# Reshaping a minibinder against a LysR substrate-binding domain

Target sequence: MPYNEHIAKIAGGKADCSILAEPRKECLGDLIFTKLFEDTYSFCMRPEHPLADRSLLKADDLTDGSILCGNYYYMKYPFHQQLSAVSSRIQVLDSEYDMSIRSKVLLTDDIFAIHSRWSSQYQSFLTVVPSDLPAGPVGAVCRKNPSPAVTHFLSYF

Starting binder sequence: MSEKAKKMLEIAKRNAPELMANPKIYKKIEKDIEKFVKGEDAIQSSMSEKDFEELFVEAIIKKNS

Computed backbone of the complex, before any changes:
Amino acid sequence: MPYNEHIAKIAGGKADCSILAEPRKECLGDLIFTKLFEDTYSFCMRPEHPLADRSLLKADDLTDGSILCGNYYYMKYPFHQQLSAVSSRIQVLDSEYDMSIRSKVLLTDDIFAIHSRWSSQYQSFLTVVPSDLPAGPVGAVCRKNPSPAVTHFLSYF
Amino acid sequence: MSEKAKKMLEIAKRNAPELMANPKIYKKIEKDIEKFVKGEDAIQSSMSEKDFEELFVEAIIKKNS
Repeated sequence: MPYNEHIAKIAGGKADCSILAEPRKECLGDLIFTKLFEDTYSFCMRPEHPLADRSLLKADDLTDGSILCGNYYYMKYPFHQQLSAVSSRIQVLDSEYDMSIRSKVLLTDDIFAIHSRWSSQYQSFLTVVPSDLPAGPVGAVCRKNPSPAVTHFLSYF
Repeated sequence: MSEKAKKMLEIAKRNAPELMANPKIYKKIEKDIEKFVKGEDAIQSSMSEKDFEELFVEAIIKKNS
């Protein structure tokens, strides 16, 4: 489900709560964002990529890297804006669900940027290398006065 | 105990072995994991199941540490 659809479903009463990277205030309206943690970027790459043997990527490792990322303009901290500090070679994809991502990453030296907490789905066919680059807050988006089930869930944070 | 709860308990044992060695804390974390699994349908996410489970095990450990 695309990022903006989570917000629309909550606002329309079709969902109660979603875990999302922090949205821009303009996209929240009357919805509430509750921070749960700070995330980092991870980078998915072909197993033979020159960076694939790193345990942690730093900004200097990514200088002028060929970076693929989603278009997350609803986020307060969109990928291309945040990653422009480390590379000028950023390709913004039309959708994070683009099936060609697998082919592009496996066949080239392109690396795919993702929030670290969303990265494990790629571990079966790509090498995922974490970084120390901050990606910003991740948290719960819900309506005011959330249900007892949502309130209980959030109480763990 | 459901299969998801068993997986989350194994994550807790791996991530906090000294804490999980205390029988009172172990039982409390086990109970919190079971409550989470029972109520997780209220929360939507595009995270993988693995990432979602690891996130909430971390939170449950922190609450009980």

The target was a LysR substrate-binding domain-containing protein from Anaerostipes, possibly just one domain of it. The site included a helical face bearing His152, Phe153 and Tyr156, with Phe157 just beyond it. It also took in strand residues Ser18, Ile19 and Phe37, and a stretch from Arg117 to Gln123.

The 65-residue binder met this surface with its third and fourth helices and the loop between them. The helices covered the target's aromatic rings, the loop ran along its strand, and the start of helix 4 made polar contacts around its Ser120.

All structures and outcomes here came from computational prediction, and no binding was measured. Each design carried two replacements in the binder and was compared with the incumbent, the best design up to that point.

## Helices 3 and 4

The first design combined D51H and L55D, both in helix 4, and computed binding went down sharply. In the incumbent, Asp51 hydrogen-bonded to the target's Ser120 side chain and to the backbone of Ser119 and Ser120. Leu55 lay against the target's Phe37, Arg117 and Phe157. The variant had no reliable pose, but removing a carboxylate from hydrogen-bond donors and placing one among aromatic rings could each have been costly.

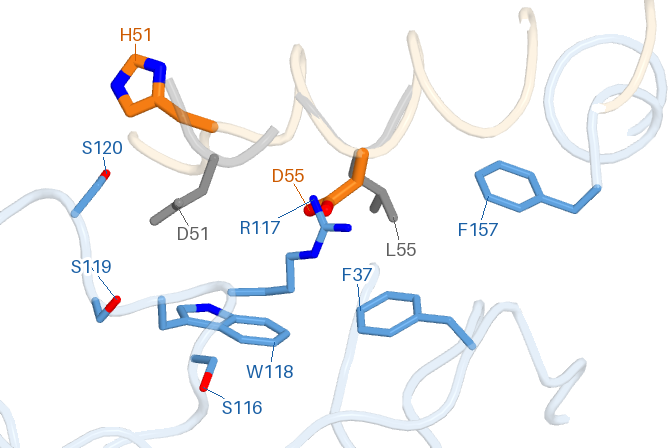
D51H and L55D, laid onto the earlier pose near target Phe37, Arg117, Ser119, Ser120 and Phe157, with old side chains gray, new ones orange and target residues blue. These views use one predicted model apiece and draw its polar contacts as dashes; the discussion ignores those that don't recur across predictions.

F36Y in helix 3, paired with F52Y in helix 4, was disfavored by the calculation. Tyr36 kept its predecessor's contact with the target's Phe153, while Tyr52 and the binder's Phe56 both settled against the target's Ile19. These contacts did not explain the decline, although an added hydroxyl can be awkward in nonpolar surroundings.

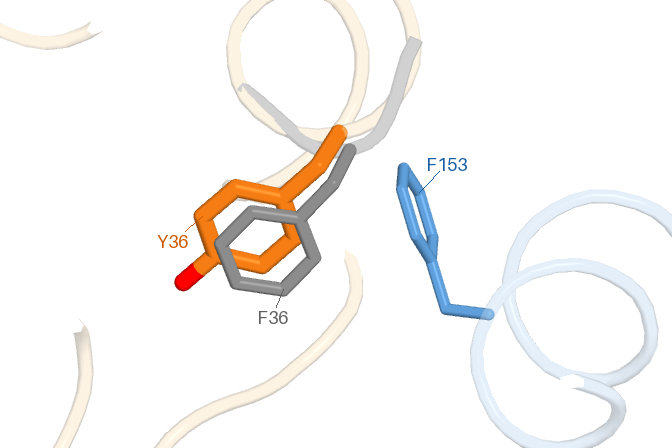
F36Y beside target Phe153.

## The connecting loop and its neighbors

With Q44D in the loop and A59E in helix 4, the design was far less likely to bind, by the model. Gln44 had formed backbone hydrogen bonds with the target's Cys17 and Ile19, and Ala59 had rested on its Tyr156 and Phe157. No dependable pose emerged. Glu59 may have forced a charge against those rings, or Asp44, a poor strand former, may have upset the backbone pairing.

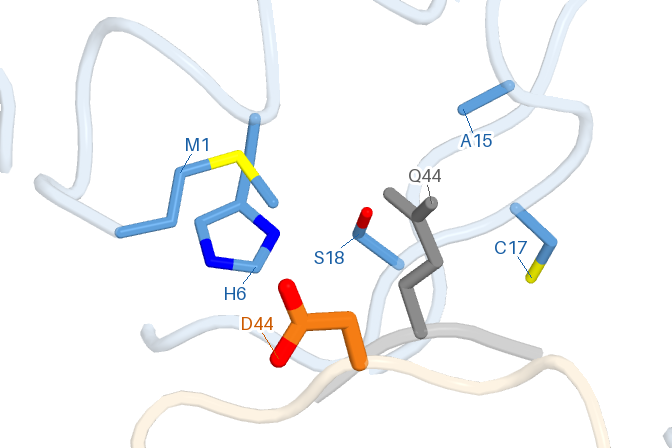
Q44D, laid onto the earlier pose near target Ala15, Cys17 and Ser18.

The same positions next received Q44M and A59I, and the modelled interface deteriorated. Met44 preserved the backbone pairing and additionally reached the target's Met1, His6 and Ala15. Ile59, however, touched only the target's Phe157, and the binder's Leu55 lost contact with that ring. The branched side chain may have fitted less well than alanine, but the two effects could not be separated.

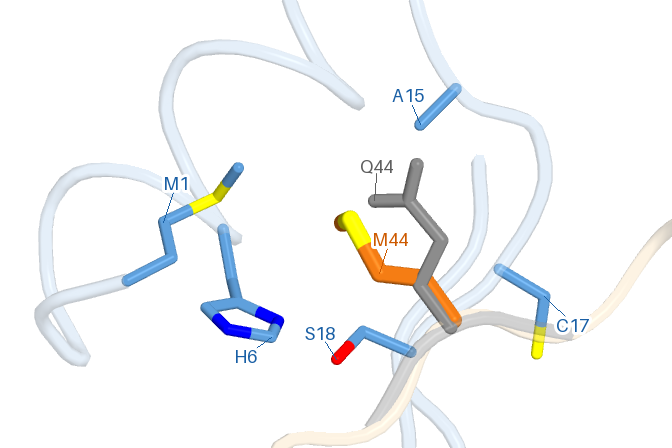
Q44M among target Met1, His6, Ala15, Cys17 and Ser18.

E40S in helix 3 and S46D in the loop were together predicted to stabilize the complex. Neither Glu40 nor Ser40 had a lasting target contact. Ser46 had hydrogen-bonded to the target's Trp118, whereas Asp46 bonded to His6 and lay against Met1. Histidine is a suitable partner for a carboxylate, which may have helped. The binder's Ile43, Met47 and Phe56 also gained contacts with the target's Val150, Arg117 and Tyr156, respectively. This design became the incumbent.

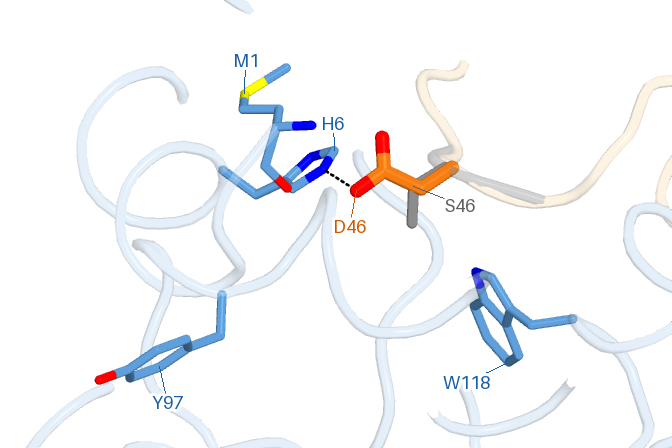
S46D with target Met1, His6 and Trp118.

When A42E, at the end of helix 3, was combined with A59I, computed binding fell steeply. Ala42 had only grazed the target. Glu42 touched its Ala149 but also brought a negative charge close to its Asp16. As before, Ile59 met only the target's Phe157 and the binder's Leu55 lost that ring; the binder's Ile60 also left the target's Tyr156. Repulsion, crowding or both could have been responsible.

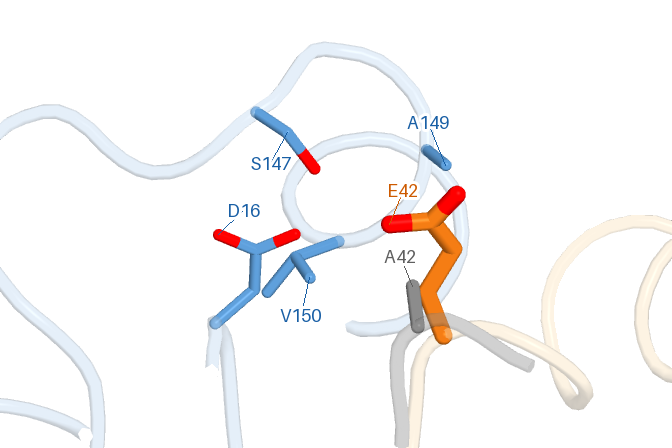
A42E near target Asp16, Ser147, Ala149 and Val150.

## The aromatic face and the Ser120 region

Replacing a phenylalanine in each helix, through F36I and F56M, improved the modelled interface greatly. Ile36 reached the target's Tyr156 as well as Phe153. Met56 touched only Phe153, where Phe56 had also met Tyr156 and Phe157. The binder's Ser40 and Phe52 gained contacts with the target's Phe153 and Ile19, respectively, while its Ala59 and Ile60 lost Tyr156. Slimmer nonpolar side chains plausibly let the helices fit better around the target's rings. Both replacements were carried forward.

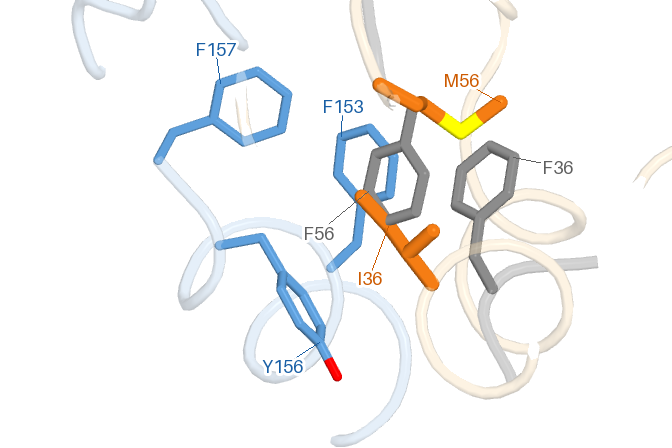
F56M and F36I against target Phe153, Tyr156 and Phe157.

D51W and A59F, which added two rings to helix 4, were strongly disfavored by the calculation. Trp51 still lay against the target's Arg117 but lacked the aspartate's hydrogen bonds to Ser120. Phe59 touched only the target's Phe157, as alanine had. Nearby, the binder's Met47, Phe52 and Leu55 each lost a contact, suggesting that the extra bulk disturbed the fit.

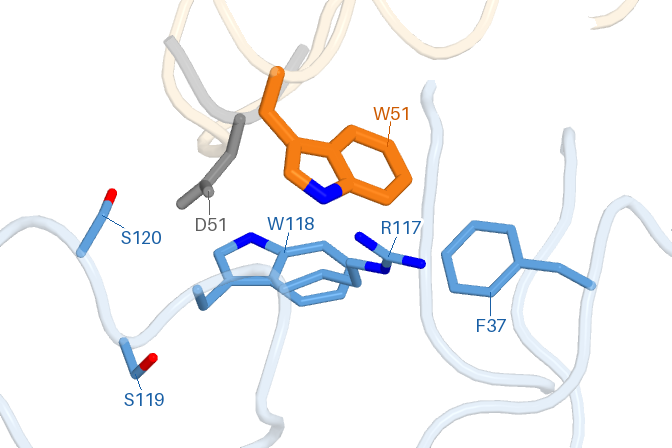
D51W near target Phe37, Arg117, Ser119 and Ser120.

Computed binding went up with K35E and G39D in helix 3. Lys35 and Gly39 had made only glancing contact with the target. Glu35 now hydrogen-bonded to its Tyr156, and Asp39 bonded to His152 while resting against Ala149 and Phe153. Tyrosine and histidine both carry polar groups that can donate to a carboxylate, so either new bond may have contributed. This design took over as the incumbent.

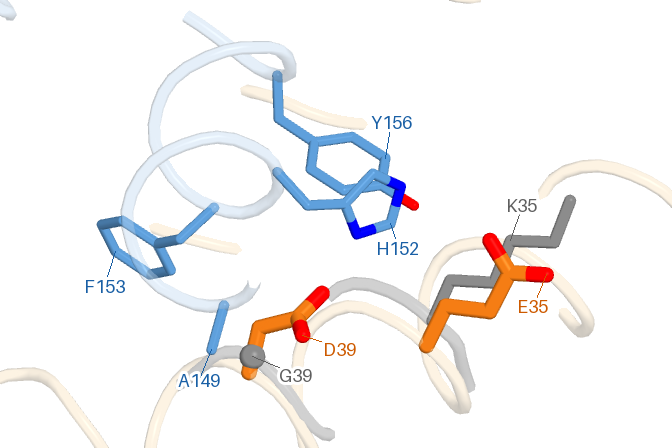
G39D and K35E with target Ala149, His152, Phe153 and Tyr156.

The pair I36E and F52S was predicted to destabilize the complex severely. Ile36 had covered the target's Phe153 and Tyr156, and Phe52 had bridged its Ile19 and Phe153. The model could not place the variant with confidence. A charge and a small polar group were probably poor substitutes on such a nonpolar surface.

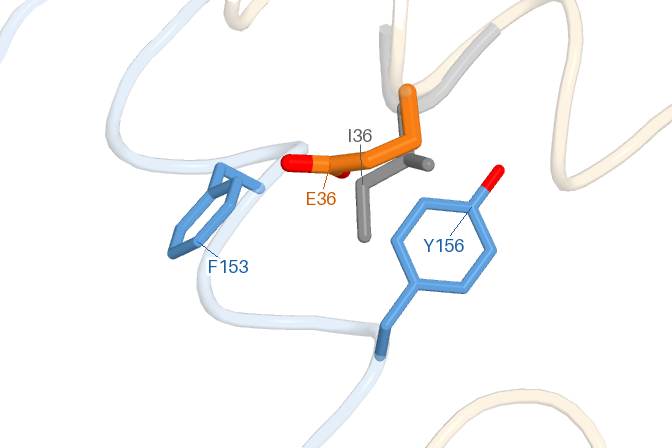
I36E, laid onto the earlier pose beside target Phe153 and Tyr156.

## Around the loop and the target strand

A42E returned, now with D46N, and computed binding stayed about level. Glu42 again sat near the target's Asp16, this time also hydrogen-bonding to Ser147. Asn46 kept the bond to the target's His6 and added one to the backbone of Met1, so a charge at position 46 appeared unnecessary. The result also cast suspicion on A59I in the earlier A42E design, though the surrounding sequence had since changed.

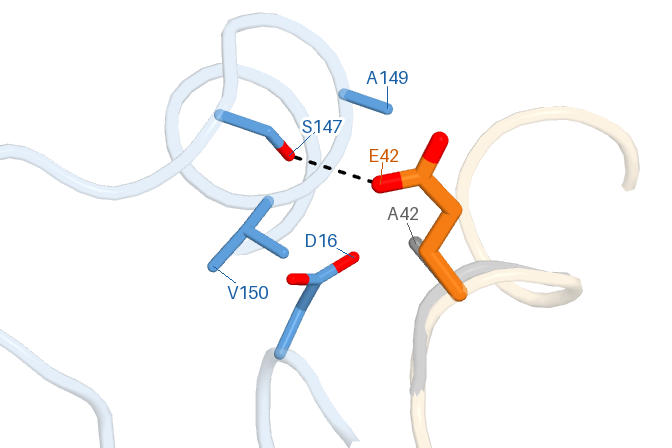
A42E with target Asp16, Ser147, Ala149 and Val150.

Trimming two isoleucines, with I43V in the loop and I60V in helix 4, left the modelled interface about as good as the incumbent's. Val43 retained the target's Cys17, Ile19 and Phe153 but no longer reached Val150. Val60, like Ile60, touched the target's Tyr156. Both positions seemed to tolerate a slightly shorter branched side chain.

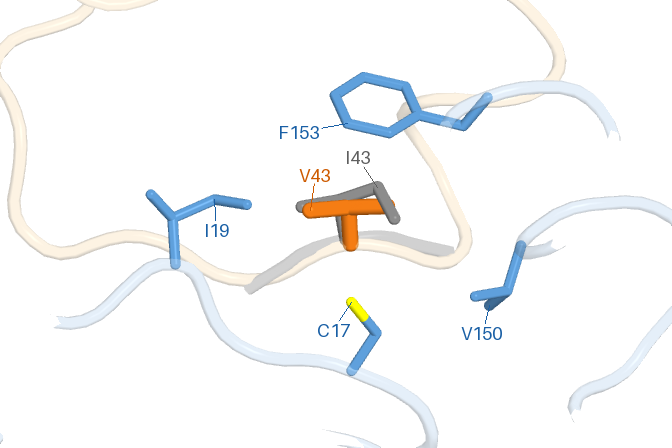
I43V among target Cys17, Ile19, Val150 and Phe153.

A design carrying E35A and I43Y was much less likely to bind, by the model. Ala35 could not keep the hydrogen bond to the target's Tyr156. Tyr43 gave up the target's Cys17, Ile19 and Phe153, lying instead against Asp16, Ala149 and Val150. The whole binder shifted, and its Gln44 traded a backbone bond to the target's Ile19 for bonds to Asp16. Tyrosine was probably too large for the space, though the lost bond at position 35 may also have mattered.

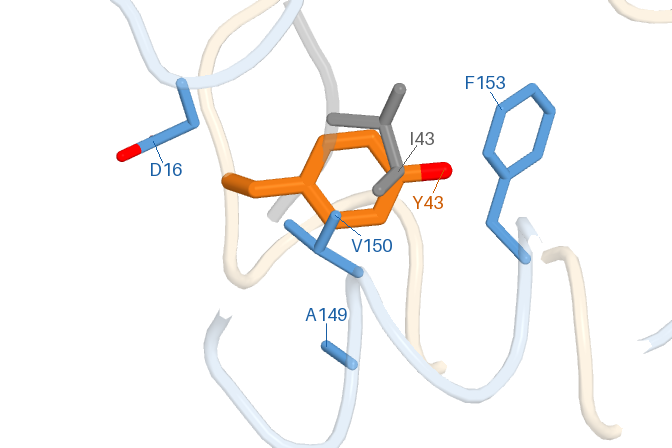
I43Y near target Asp16, Ala149, Val150 and Phe153, with the old binder laid onto the new pose.

The calculation neither favored nor disfavored I43V combined with L55M. Val43 again fell short of the target's Val150. Met55 kept all of leucine's partners and added the target's Ile19, which the binder's Phe52 ceased to touch. The binder's Glu54 also formed a salt bridge with the target's Arg117. These additions brought no net predicted gain, but methionine seemed an acceptable nonpolar alternative.

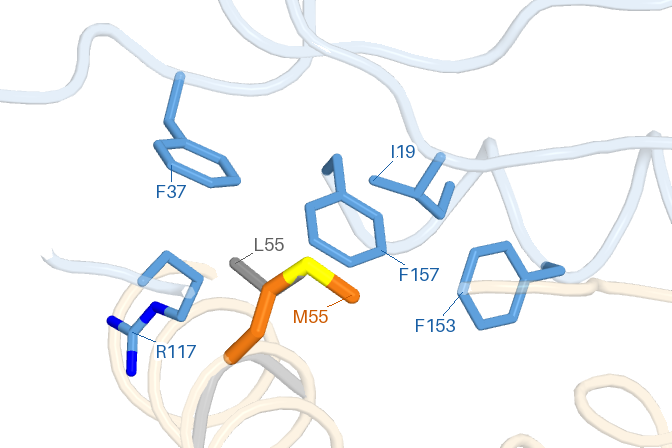
L55M among target Ile19, Phe37, Arg117, Phe153 and Phe157.

## Across Phe153 and His152

I36E was tried with F52K, and the modelled interface deteriorated drastically. Two nonpolar residues that had flanked the target's Phe153 were now charged, and no credible pose was found. Burying charges there was the likely cost. Since both I36E designs also removed the ring at position 52, neither position could be blamed alone.

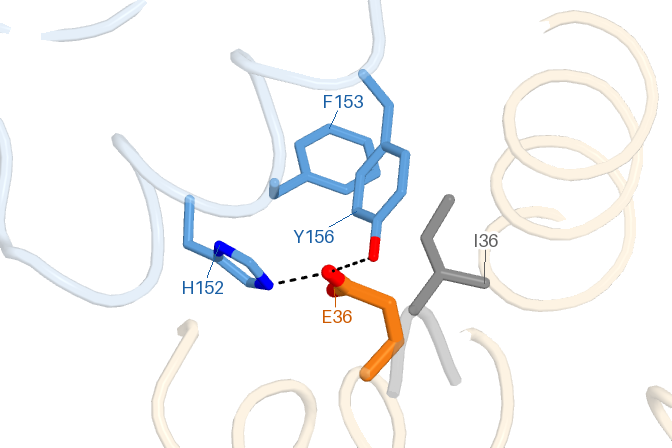
I36E near target His152, Phe153 and Tyr156.

With D39T and F52Y, predicted stability was essentially unchanged. Thr39 stayed against the target's His152 and Phe153, but the hydrogen bond and the Ala149 contact were gone, suggesting that neither was indispensable. Tyr52 spanned the target's Ile19 and Phe153 just as phenylalanine had. This tolerance hinted that F36Y was the greater burden in the earlier double-tyrosine design, albeit in a different sequence.

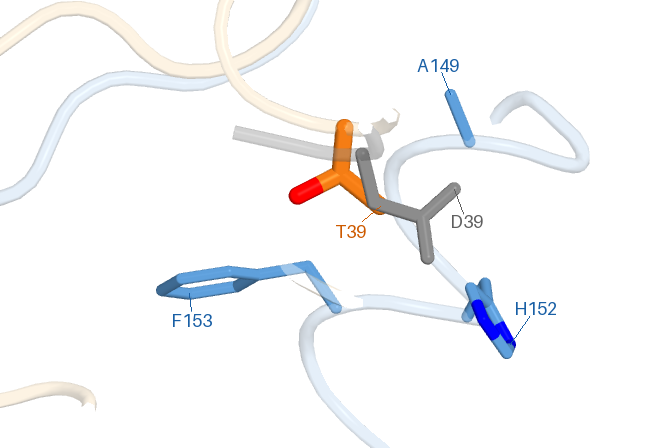
D39T beside target Ala149, His152 and Phe153.

For D39E with A59D, computed binding went down by a wide margin. Glu39 lengthened the side chain that had bonded to the target's His152, and Asp59 put a charge where alanine had met its Tyr156 and Phe157. The pose was too uncertain to interpret. The charge at 59 was a plausible cause, echoing the A59E design, but a poor fit of Glu39 could not be excluded.

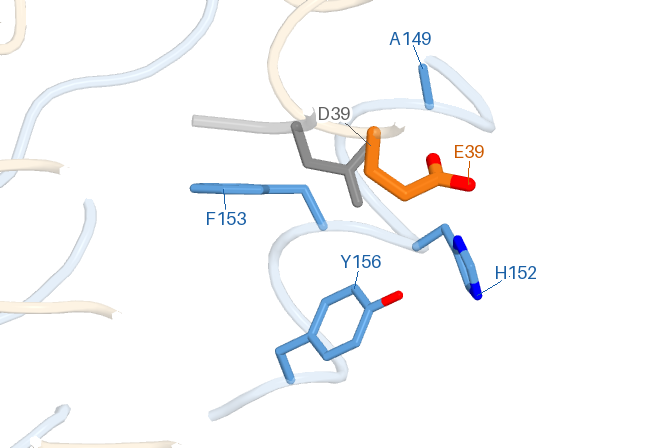
D39E near target Ala149, His152, Phe153 and Tyr156.

## What the predictions favored at this site

The best design overall carried K35E, F36I, G39D, E40S, S46D and F56M. Its interface was modelled with confidence, and the calculation strongly favored it over the starting binder.

Final binder sequence: MSEKAKKMLEIAKRNAPELMANPKIYKKIEKDIEEIVKDSDAIQSDMSEKDFEELMVEAIIKKNS

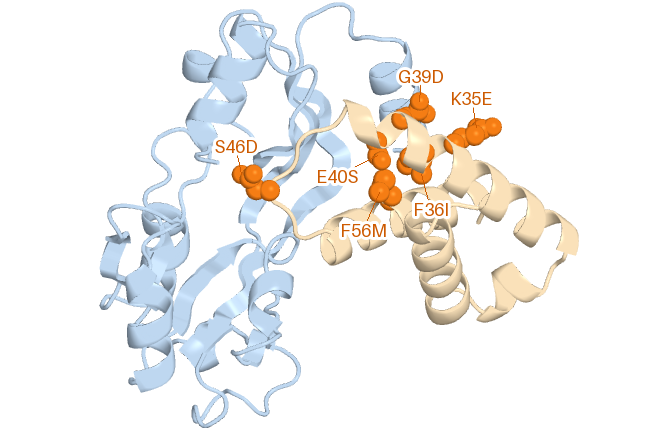
The final complex, with the target pale blue, the binder pale orange and the side chains that differ from the start shown as orange spheres.

The predictions favored a close-fitting nonpolar center over the target's Ile19, Phe37, Phe153, Tyr156 and Phe157. In the binder, that meant isoleucine at 36 together with methionine at 56, isoleucine or valine at 43 and 60, phenylalanine or tyrosine at 52, and leucine or methionine at 55. Alanine appeared best at 59, since every design that enlarged it was disfavored, although each also carried another replacement.

Around that center, the favored binder kept the backbone of residue 44 paired with the target's strand and Asp51 bonded to the target's Ser119 and Ser120. It offered further hydrogen-bonding partners to the target: Glu35 for Tyr156, aspartate or asparagine at 46 for His6, and Asp39 for His152, with threonine tolerated there.

The replacements to avoid, as far as paired changes could show, were charges at binder positions 36, 52, 55 and 59, large rings at 43 or 59, and the loss of Asp51. More contacts did not reliably raise computed binding; the model favored side chains whose size and polarity matched the surface beneath them.